# Mutating a minibinder against a Lysobacter putative thioesterase domain

The target is a thioesterase putative domain-containing protein from unclassified Lysobacter.

Target sequence: MTVEIHPKLLAEFNAMLPLQHMQARVLDYDGRRMRIAAPLAPNLNDKGTAFGGSMASLMTIGGWLLVSQNLMDDTCHPDVFVTESSSHFSRIVTTDMIATVWLAANSFESLALQMHRRGKVRVRTEAKIEGADGITGAVMSAVYAAIIK

Starting binder sequence: NEEEIARYEKILLDETDEISGKIIKKVLGPDGNKDDADIDELIEFSSDPAKGRMSVNVKIDIEYDGKKTIVKYSFWLPYEEFKKQ

Predicted starting complex, target first:
Amino acid sequence: MTVEIHPKLLAEFNAMLPLQHMQARVLDYDGRRMRIAAPLAPNLNDKGTAFGGSMASLMTIGGWLLVSQNLMDDTCHPDVFVTESSSHFSRIVTTDMIATVWLAANSFESLALQMHRRGKVRVRTEAKIEGADGITGAVMSAVYAAIIK
Amino acid sequence: NEEEIARYEKILLDETDEISGKIIKKVLGPDGNKDDADIDELIEFSSDPAKGRMSVNVKIDIEYDGKKTIVKYSFWLPYEEFKKQ
Repeated sequence: MTVEIHPKLLAEFNAMLPLQHMQARVLDYDGRRMRIAAPLAPNLNDKGTAFGGSMASLMTIGGWLLVSQNLMDDTCHPDVFVTESSSHFSRIVTTDMIATVWLAANSFESLALQMHRRGKVRVRTEAKIEGADGITGAVMSAVYAAIIK
Repeated sequence: NEEEIARYEKILLDETDEISGKIIKKVLGPDGNKDDADIDELIEFSSDPAKGRMSVNVKIDIEYDGKKTIVKYSFWLPYEEFKKQ
């Protein structure tokens, strides 16, 4: 099942110059897992393999999109910021990349309730980078703050 | 299922609000004003089917009167407590 990304949010994603330089694009969202893709070529390190900074950026923006998509509605446009992240790079990636991001612990319904009660919420996401072979090359745990403006 | 999990999480959130409220009040002190504090909570629910319970882990970051305080606590409820509504 594919869930439509809010058009305004997709426009914000596509307007970020760092993401344009990485040629990052939203691949799909099924209501649980957000997927962001980027080709290898504009994301090379000095050794000709995938740049770790690009992988971390892809996983970070995937979490931003996941949280924003699920806390945004017709009346609420929260500001979403990453506040903490920890990445582990386990394998060299030599192909185009897919970042997958999800919530492991909470439902978005309970996060929305926290937002309603407090005007802000903090949420942890998990993410991974997979190459074309489907093998995980990096993982991330990140915390975001979402605040009603 | 997703509806049951969301309902259980609401019950846990209500309990979390009560516990956190008492902790925040204690950190601020009797003359403290919540409106003058910057309070952030990371509230994480997890299900443990093997133990028949849901757990909550909470981290509270409080900045008040130039001081930063971090409080962590956790608790759990067995599944049967959620069925009693």

All structures here are computed, and every change in binding reflects a model's assessment of the interface rather than a measurement.

## Ser20Asp

Ser20, in the binder's first helix, has no steady contact with the target. How does Ser20Asp affect the predicted favourability of binding?

It falls sharply, and the model cannot place the variant with confidence. Since the serine has no contact to lose, the contacts leave this unexplained. The starting design remains the template, the best design so far and the basis of the next variant.

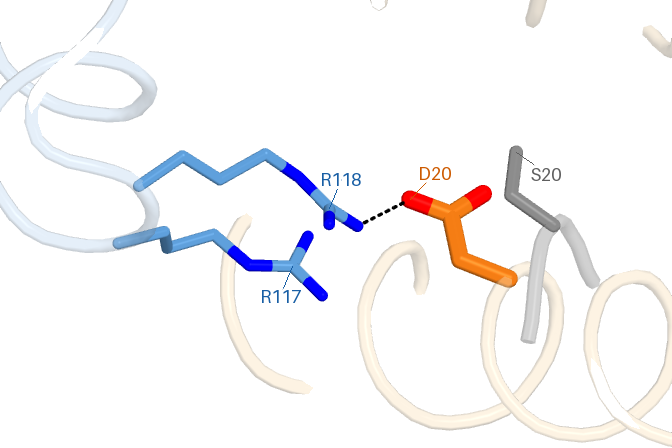
Ser20Asp near target Arg117 and Arg118, with the old side chain in gray, the new one in orange and target residues in blue. Here and below, any dashes link polar atoms that lie close in one sampled model; the text goes by what most predictions agree on, which may be fewer bonds.

## Ala6Gly + Glu9Asp

In the same helix, Ala6 rests against target Glu109, while Glu9 hydrogen-bonds to target Ser107 and Ser110. Which is predicted to bind more tightly, Ala6Gly + Glu9Asp or the template?

The template, by a wide margin. Gly6 only grazes Glu109. Asp9 keeps a hydrogen bond to Ser107 but loses those to its backbone and to Ser110, and binder Phe45 loses its backbone hydrogen bond to target Asn106. Shorter reach and glycine's tendency to loosen helices may both contribute.

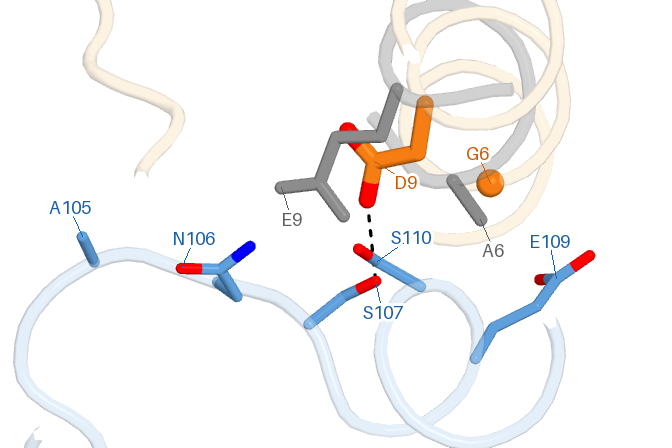
Ala6Gly + Glu9Asp with target Ala105, Asn106, Ser107, Glu109 and Ser110.

## Leu13Asp

The binder's Leu13, also in the first helix, lies against target Leu113, Gln114 and Arg117. Does Leu13Asp make the modelled association less stable?

Yes, much less, and no reliable pose emerges. Aspartate might seem a good partner for Arg117, but leucine probably serves to cover the nonpolar parts of these target side chains, which a short, charged group does poorly.

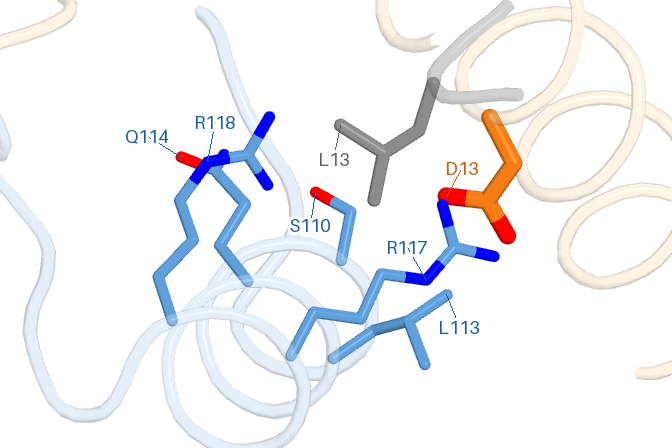
Leu13Asp laid onto the template's pose, with target Ser110, Leu113, Gln114, Arg117 and Arg118.

## Leu13Pro + Asp17Glu

One helical turn beyond Leu13 and its packing site, binder Asp17 forms salt bridges with target Arg117 and Arg118. Should you worry about Leu13Pro + Asp17Glu?

Yes, binding is predicted to worsen greatly, and the binder's position becomes uncertain. Proline is the likelier cause, since it removes the leucine and disrupts helical hydrogen bonding, whereas glutamate preserves the charge. The pair does not test Asp17Glu separately.

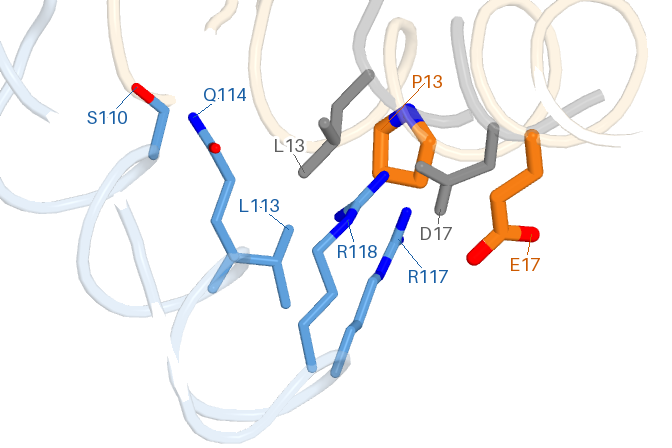
Leu13Pro + Asp17Glu laid onto the template's pose, with target Ser110, Leu113, Gln114, Arg117 and Arg118.

## Leu42Gln + Glu44Lys

On the binder's first strand, Leu42 touches target Arg122 and Val123. Glu44 packs against target Ala105 and Arg124 and forms a salt bridge with the latter. What does Leu42Gln + Glu44Lys do to the computed favourability of binding?

It drops steeply, leaving no trustworthy pose. Lysine would face Arg124 with a like charge, and glutamine makes a hydrophobic contact polar. Either could be responsible.

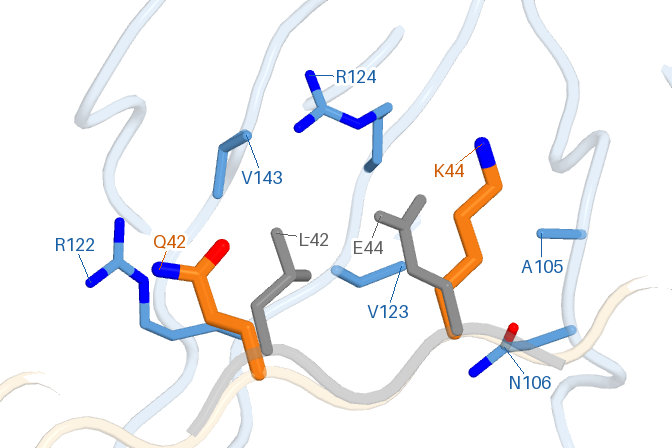
Leu42Gln + Glu44Lys laid onto the template's pose, with target Ala105, Asn106, Arg122, Val123, Arg124 and Val143.

## Leu13Lys

The template still has Leu13 against target Leu113, Gln114 and Arg117. Is Leu13Lys or the template expected to bind more tightly?

The template, by far, as the variant finds no convincing placement. Lysine offers a long carbon chain but would bring positive charge near Arg117. With aspartate and proline also faring badly, this position seems to need an uncharged, hydrophobic residue that suits a helix.

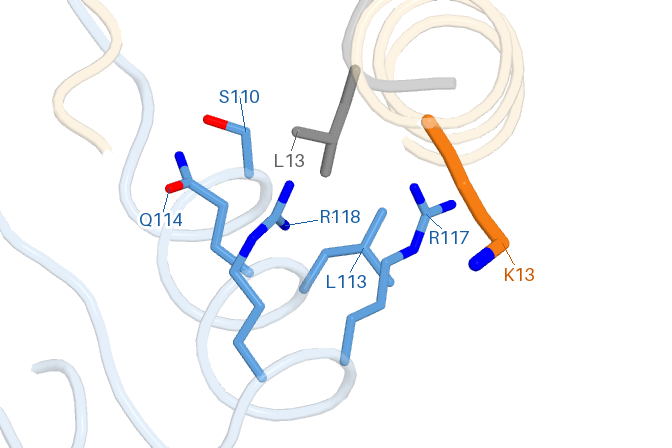
Leu13Lys laid onto the template's pose, with target Ser110, Leu113, Gln114, Arg117 and Arg118.

## Thr16Val

Thr16, in the binder's first helix, makes no consistent target contact. Does Thr16Val destabilize the predicted complex?

No, it becomes more stable, and this variant is the new template. Val16 just brushes target Arg118, while binder Phe45 trades its hydrogen bond to target Asn106 for a backbone-to-backbone one with Ala105. Replacing a hydroxyl with a methyl may help the helix pack, though such faint contact hardly explains the gain.

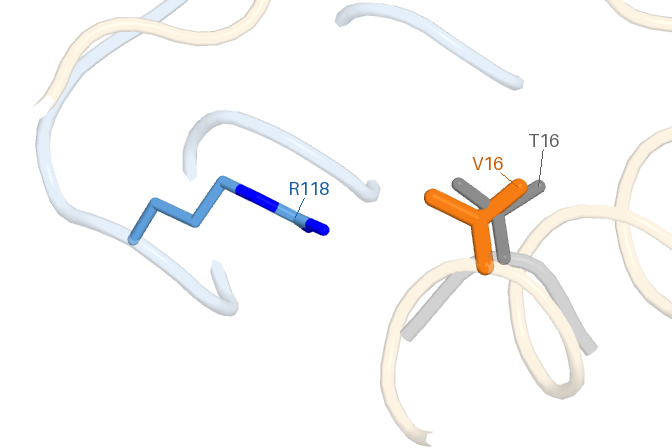
Thr16Val beside target Arg118.

## Glu41Ser

Glu41, on the binder's first strand, forms a salt bridge with target Arg118. Is Glu41Ser cause for concern?

Yes, predicted binding is far weaker. Ser41 makes only glancing contact with Arg118 and Arg122. Binder Phe45 gains packing against target Ser110 but loses its backbone bond to Ala105. The missing salt bridge is the likely cause, since serine has neither the charge nor the reach to replace it.

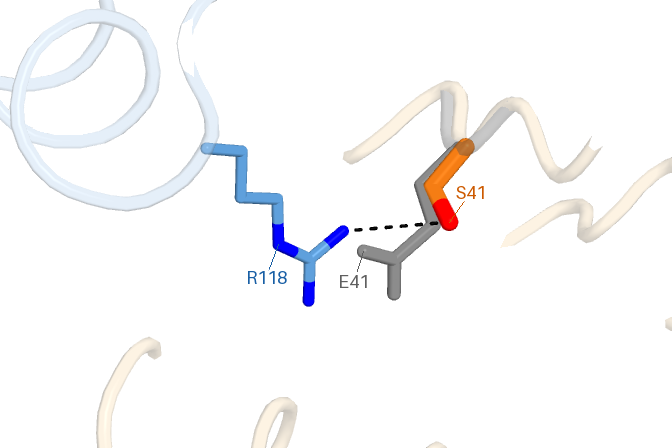
Glu41Ser beside target Arg118.

## Glu41Lys

The template retains Glu41 and its pairing with target Arg118. How does the predicted favourability of binding respond to Glu41Lys?

It goes down heavily, and the model no longer settles on a pose. Lysine has the length serine lacks, but presumably turns attraction into repulsion. Together, these variants point to the negative charge as what matters.

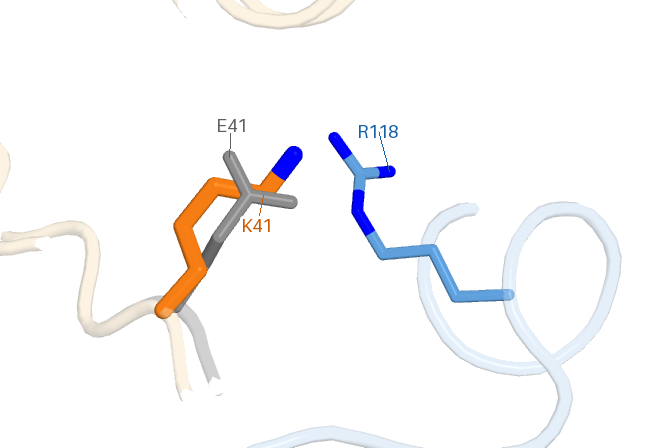
Glu41Lys laid onto the template's pose, with target Arg118.

## Ser20Asp on the Thr16Val template

Binder Ser20 still has no steady target contact, but now sits one turn from Val16. Which is predicted to bind more tightly, Ser20Asp or this template?

Neither; they look about equivalent, and the template is kept. Asp20 forms a salt bridge with target Arg118, and binder Phe45 switches its backbone bond from Ala105 back to Asn106. Arg118 already pairs with binder Asp17 and Glu41, so another acid may add little. The contrast with the earlier Ser20Asp result suggests that Val16 makes the design more tolerant, though the contacts do not show how.

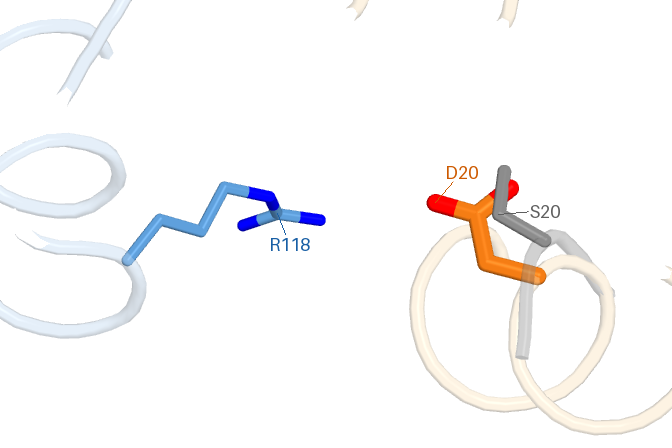
Ser20Asp beside target Arg118.

## Glu44Val + Phe45Leu

Binder Glu44 contacts target Ala105 and makes a salt bridge with Arg124, while Phe45 bonds to Ala105 backbone to backbone. Does Glu44Val + Phe45Leu make the modelled association less stable?

Yes, markedly, with no dependable pose. Valine cannot form the salt bridge. Leucine could keep the backbone bond, but losing the aromatic ring may alter how the strand sits. Both variants that replace Glu44 fare badly, yet neither isolates it.

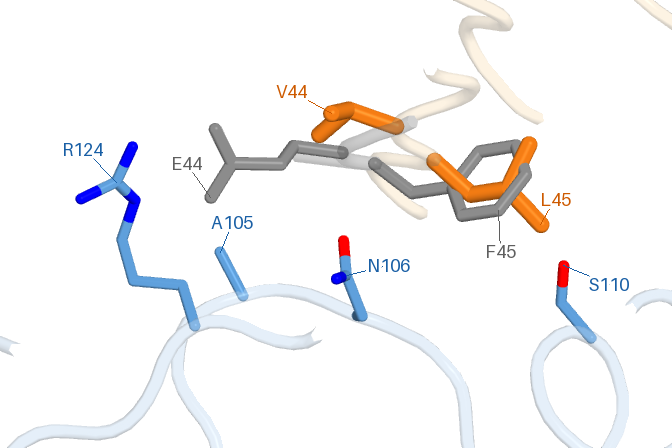
Glu44Val + Phe45Leu with target Ala105, Asn106, Ser110 and Arg124.

## Ser46Arg

Ser46, further along the binder's first strand, has no lasting contact with the target. Should you worry that Ser46Arg might spoil binding?

No, it is predicted to enhance binding, and it joins the template. Arg46 packs against target Ala105. Binder Phe45 moves its backbone pairing from Ala105 to Asn106 and gains contact with Ser110, while Leu42 loses touch with Val123. The added packing and adjusted strand apparently outweigh having a like charge near target Arg124.

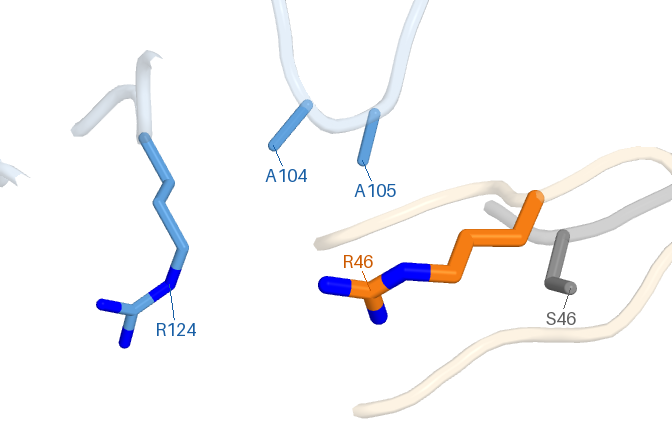
Ser46Arg with target Ala104, Ala105 and Arg124.

## Ser47Ala

The next binder residue, Ser47, also lacks a steady target contact. How is the computed favourability of binding affected by Ser47Ala?

It is essentially unaffected, so the template keeps serine. Ala47 does not engage the target either, which suggests that the hydroxyl matters little to the interface.

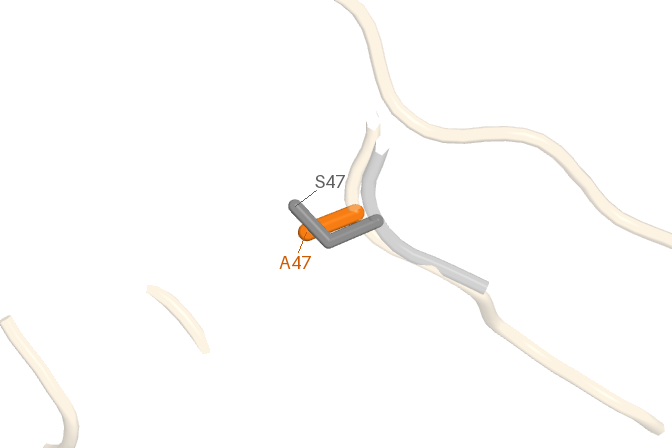
Ser47Ala, with no target residue close enough to be drawn.

## Lys72Arg + Leu77Arg

Lys72 and Leu77 lie on the binder's third strand, and neither is in regular contact with the target. Is Lys72Arg + Leu77Arg or the template predicted to bind more tightly?

The variant, which becomes the template. Neither arginine makes a steady target contact, although binder Lys10 no longer sits close to the like charge of target Arg117. An indirect effect is possible, but the contacts give no clear explanation, and neither mutation can be credited alone.

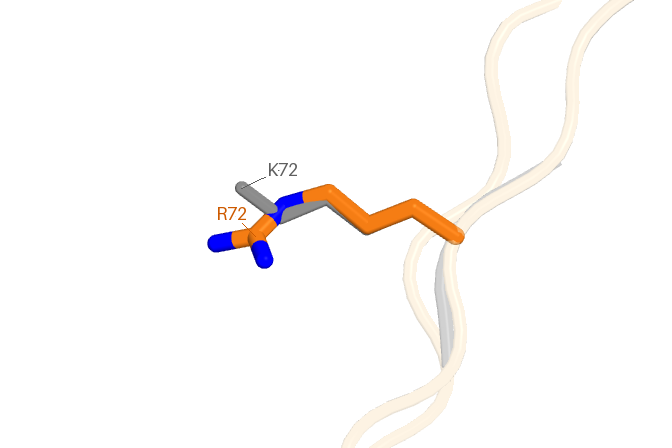
Lys72Arg, with no target residue close enough to be drawn.

## Ile39Tyr + Glu41Ile

Binder Ile39 hydrogen-bonds through its backbone to target Lys120, and Glu41 forms its salt bridge with Arg118. Does Ile39Tyr + Glu41Ile reduce the predicted stability of the complex?

Yes, it does, and the template stands. Tyr39 keeps the backbone bond, both new side chains pack against Arg118, and binder Arg46 is no longer close to target Arg124. The loss is milder than with serine or lysine at position 41, so packing may partly compensate for the missing salt bridge.

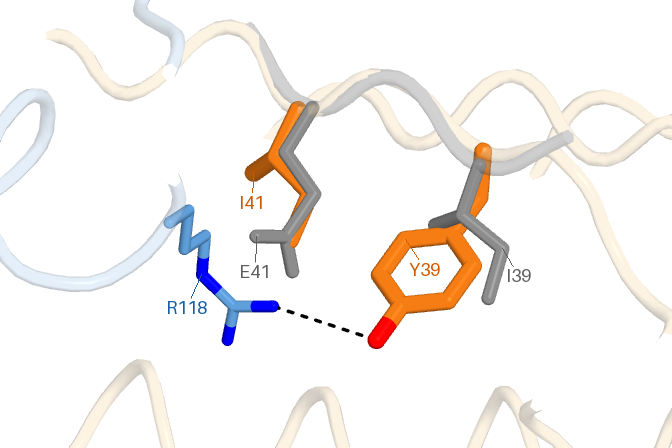
Ile39Tyr + Glu41Ile beside target Arg118.

## Glu9Pro + Lys10Arg

Binder Glu9 hydrogen-bonds to target Ser107 and Ser110 and lies against Asn106, while Lys10 rests on Leu113. Is there reason to worry about Glu9Pro + Lys10Arg?

Yes, binding is predicted to be much worse. Pro9 touches Ser110 but makes none of the hydrogen bonds, and Arg10 only skims Leu113 and Arg117. Binder Glu44 also loses its packing against target Arg124. As with Asp9, the lost hydrogen bonds are a plausible cause, and proline may distort the helix, though Lys10Arg could share the blame.

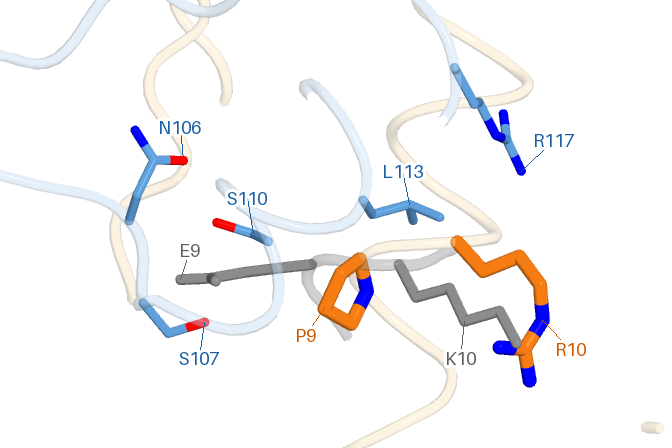
Glu9Pro + Lys10Arg with target Asn106, Ser107, Ser110, Leu113 and Arg117.

## The resulting design

The best design carries Thr16Val + Ser46Arg + Lys72Arg + Leu77Arg. Its interface is modelled with confidence, and it is predicted to bind far better than the starting design.

Final binder sequence: NEEEIARYEKILLDEVDEISGKIIKKVLGPDGNKDDADIDELIEFRSDPAKGRMSVNVKIDIEYDGKKTIVRYSFWRPYEEFKKQ

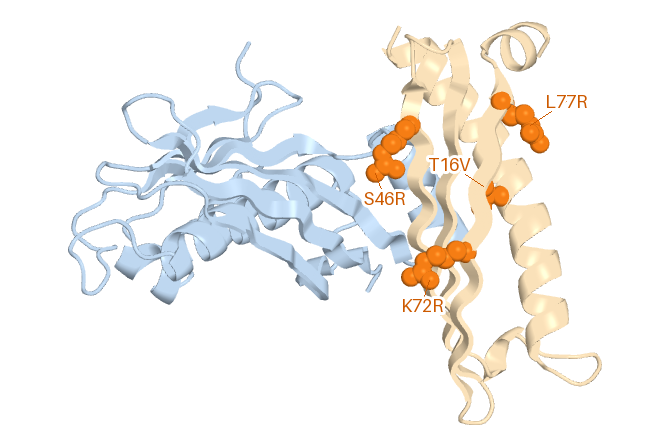
The whole final complex, with the target in pale blue, the binder in pale orange and side chains that differ from the start as orange spheres.

## What this target wants from a binder

The predictions favor a helix and a strand that present acidic side chains to the target's basic surface. On the binder's helix, Asp14 and Asp17 meet target Arg117, with Asp17 also reaching Arg118. On its strand, Asp38 and Asp40 meet Lys120, Asp40 also meets Arg122, Glu41 meets Arg118, and Glu44 meets Arg124. Glu41 has the clearest support, while Asp14, Asp38 and Asp40 go untested.

They also favor hydrophobic Leu13 against target Leu113, Gln114 and Arg117, and probably a long hydrogen-bonding side chain at binder position 9 to reach Ser107 and Ser110. The backbones of binder Ile39, Ile43 and Phe45 help hold the strand against target Lys120 and Asn106.

The predicted gains come from positions that begin without steady contacts: valine at 16, arginine at 46 and, as a pair, arginines at 72 and 77. Positive charge is therefore acceptable in some places, and an extra salt bridge, as at position 20, need not help. The predictions argue against charge at position 13, removing or reversing the charge at 41, and, less certainly because other mutations accompany them, replacing Glu9 or Glu44 or putting proline in the contacting helix.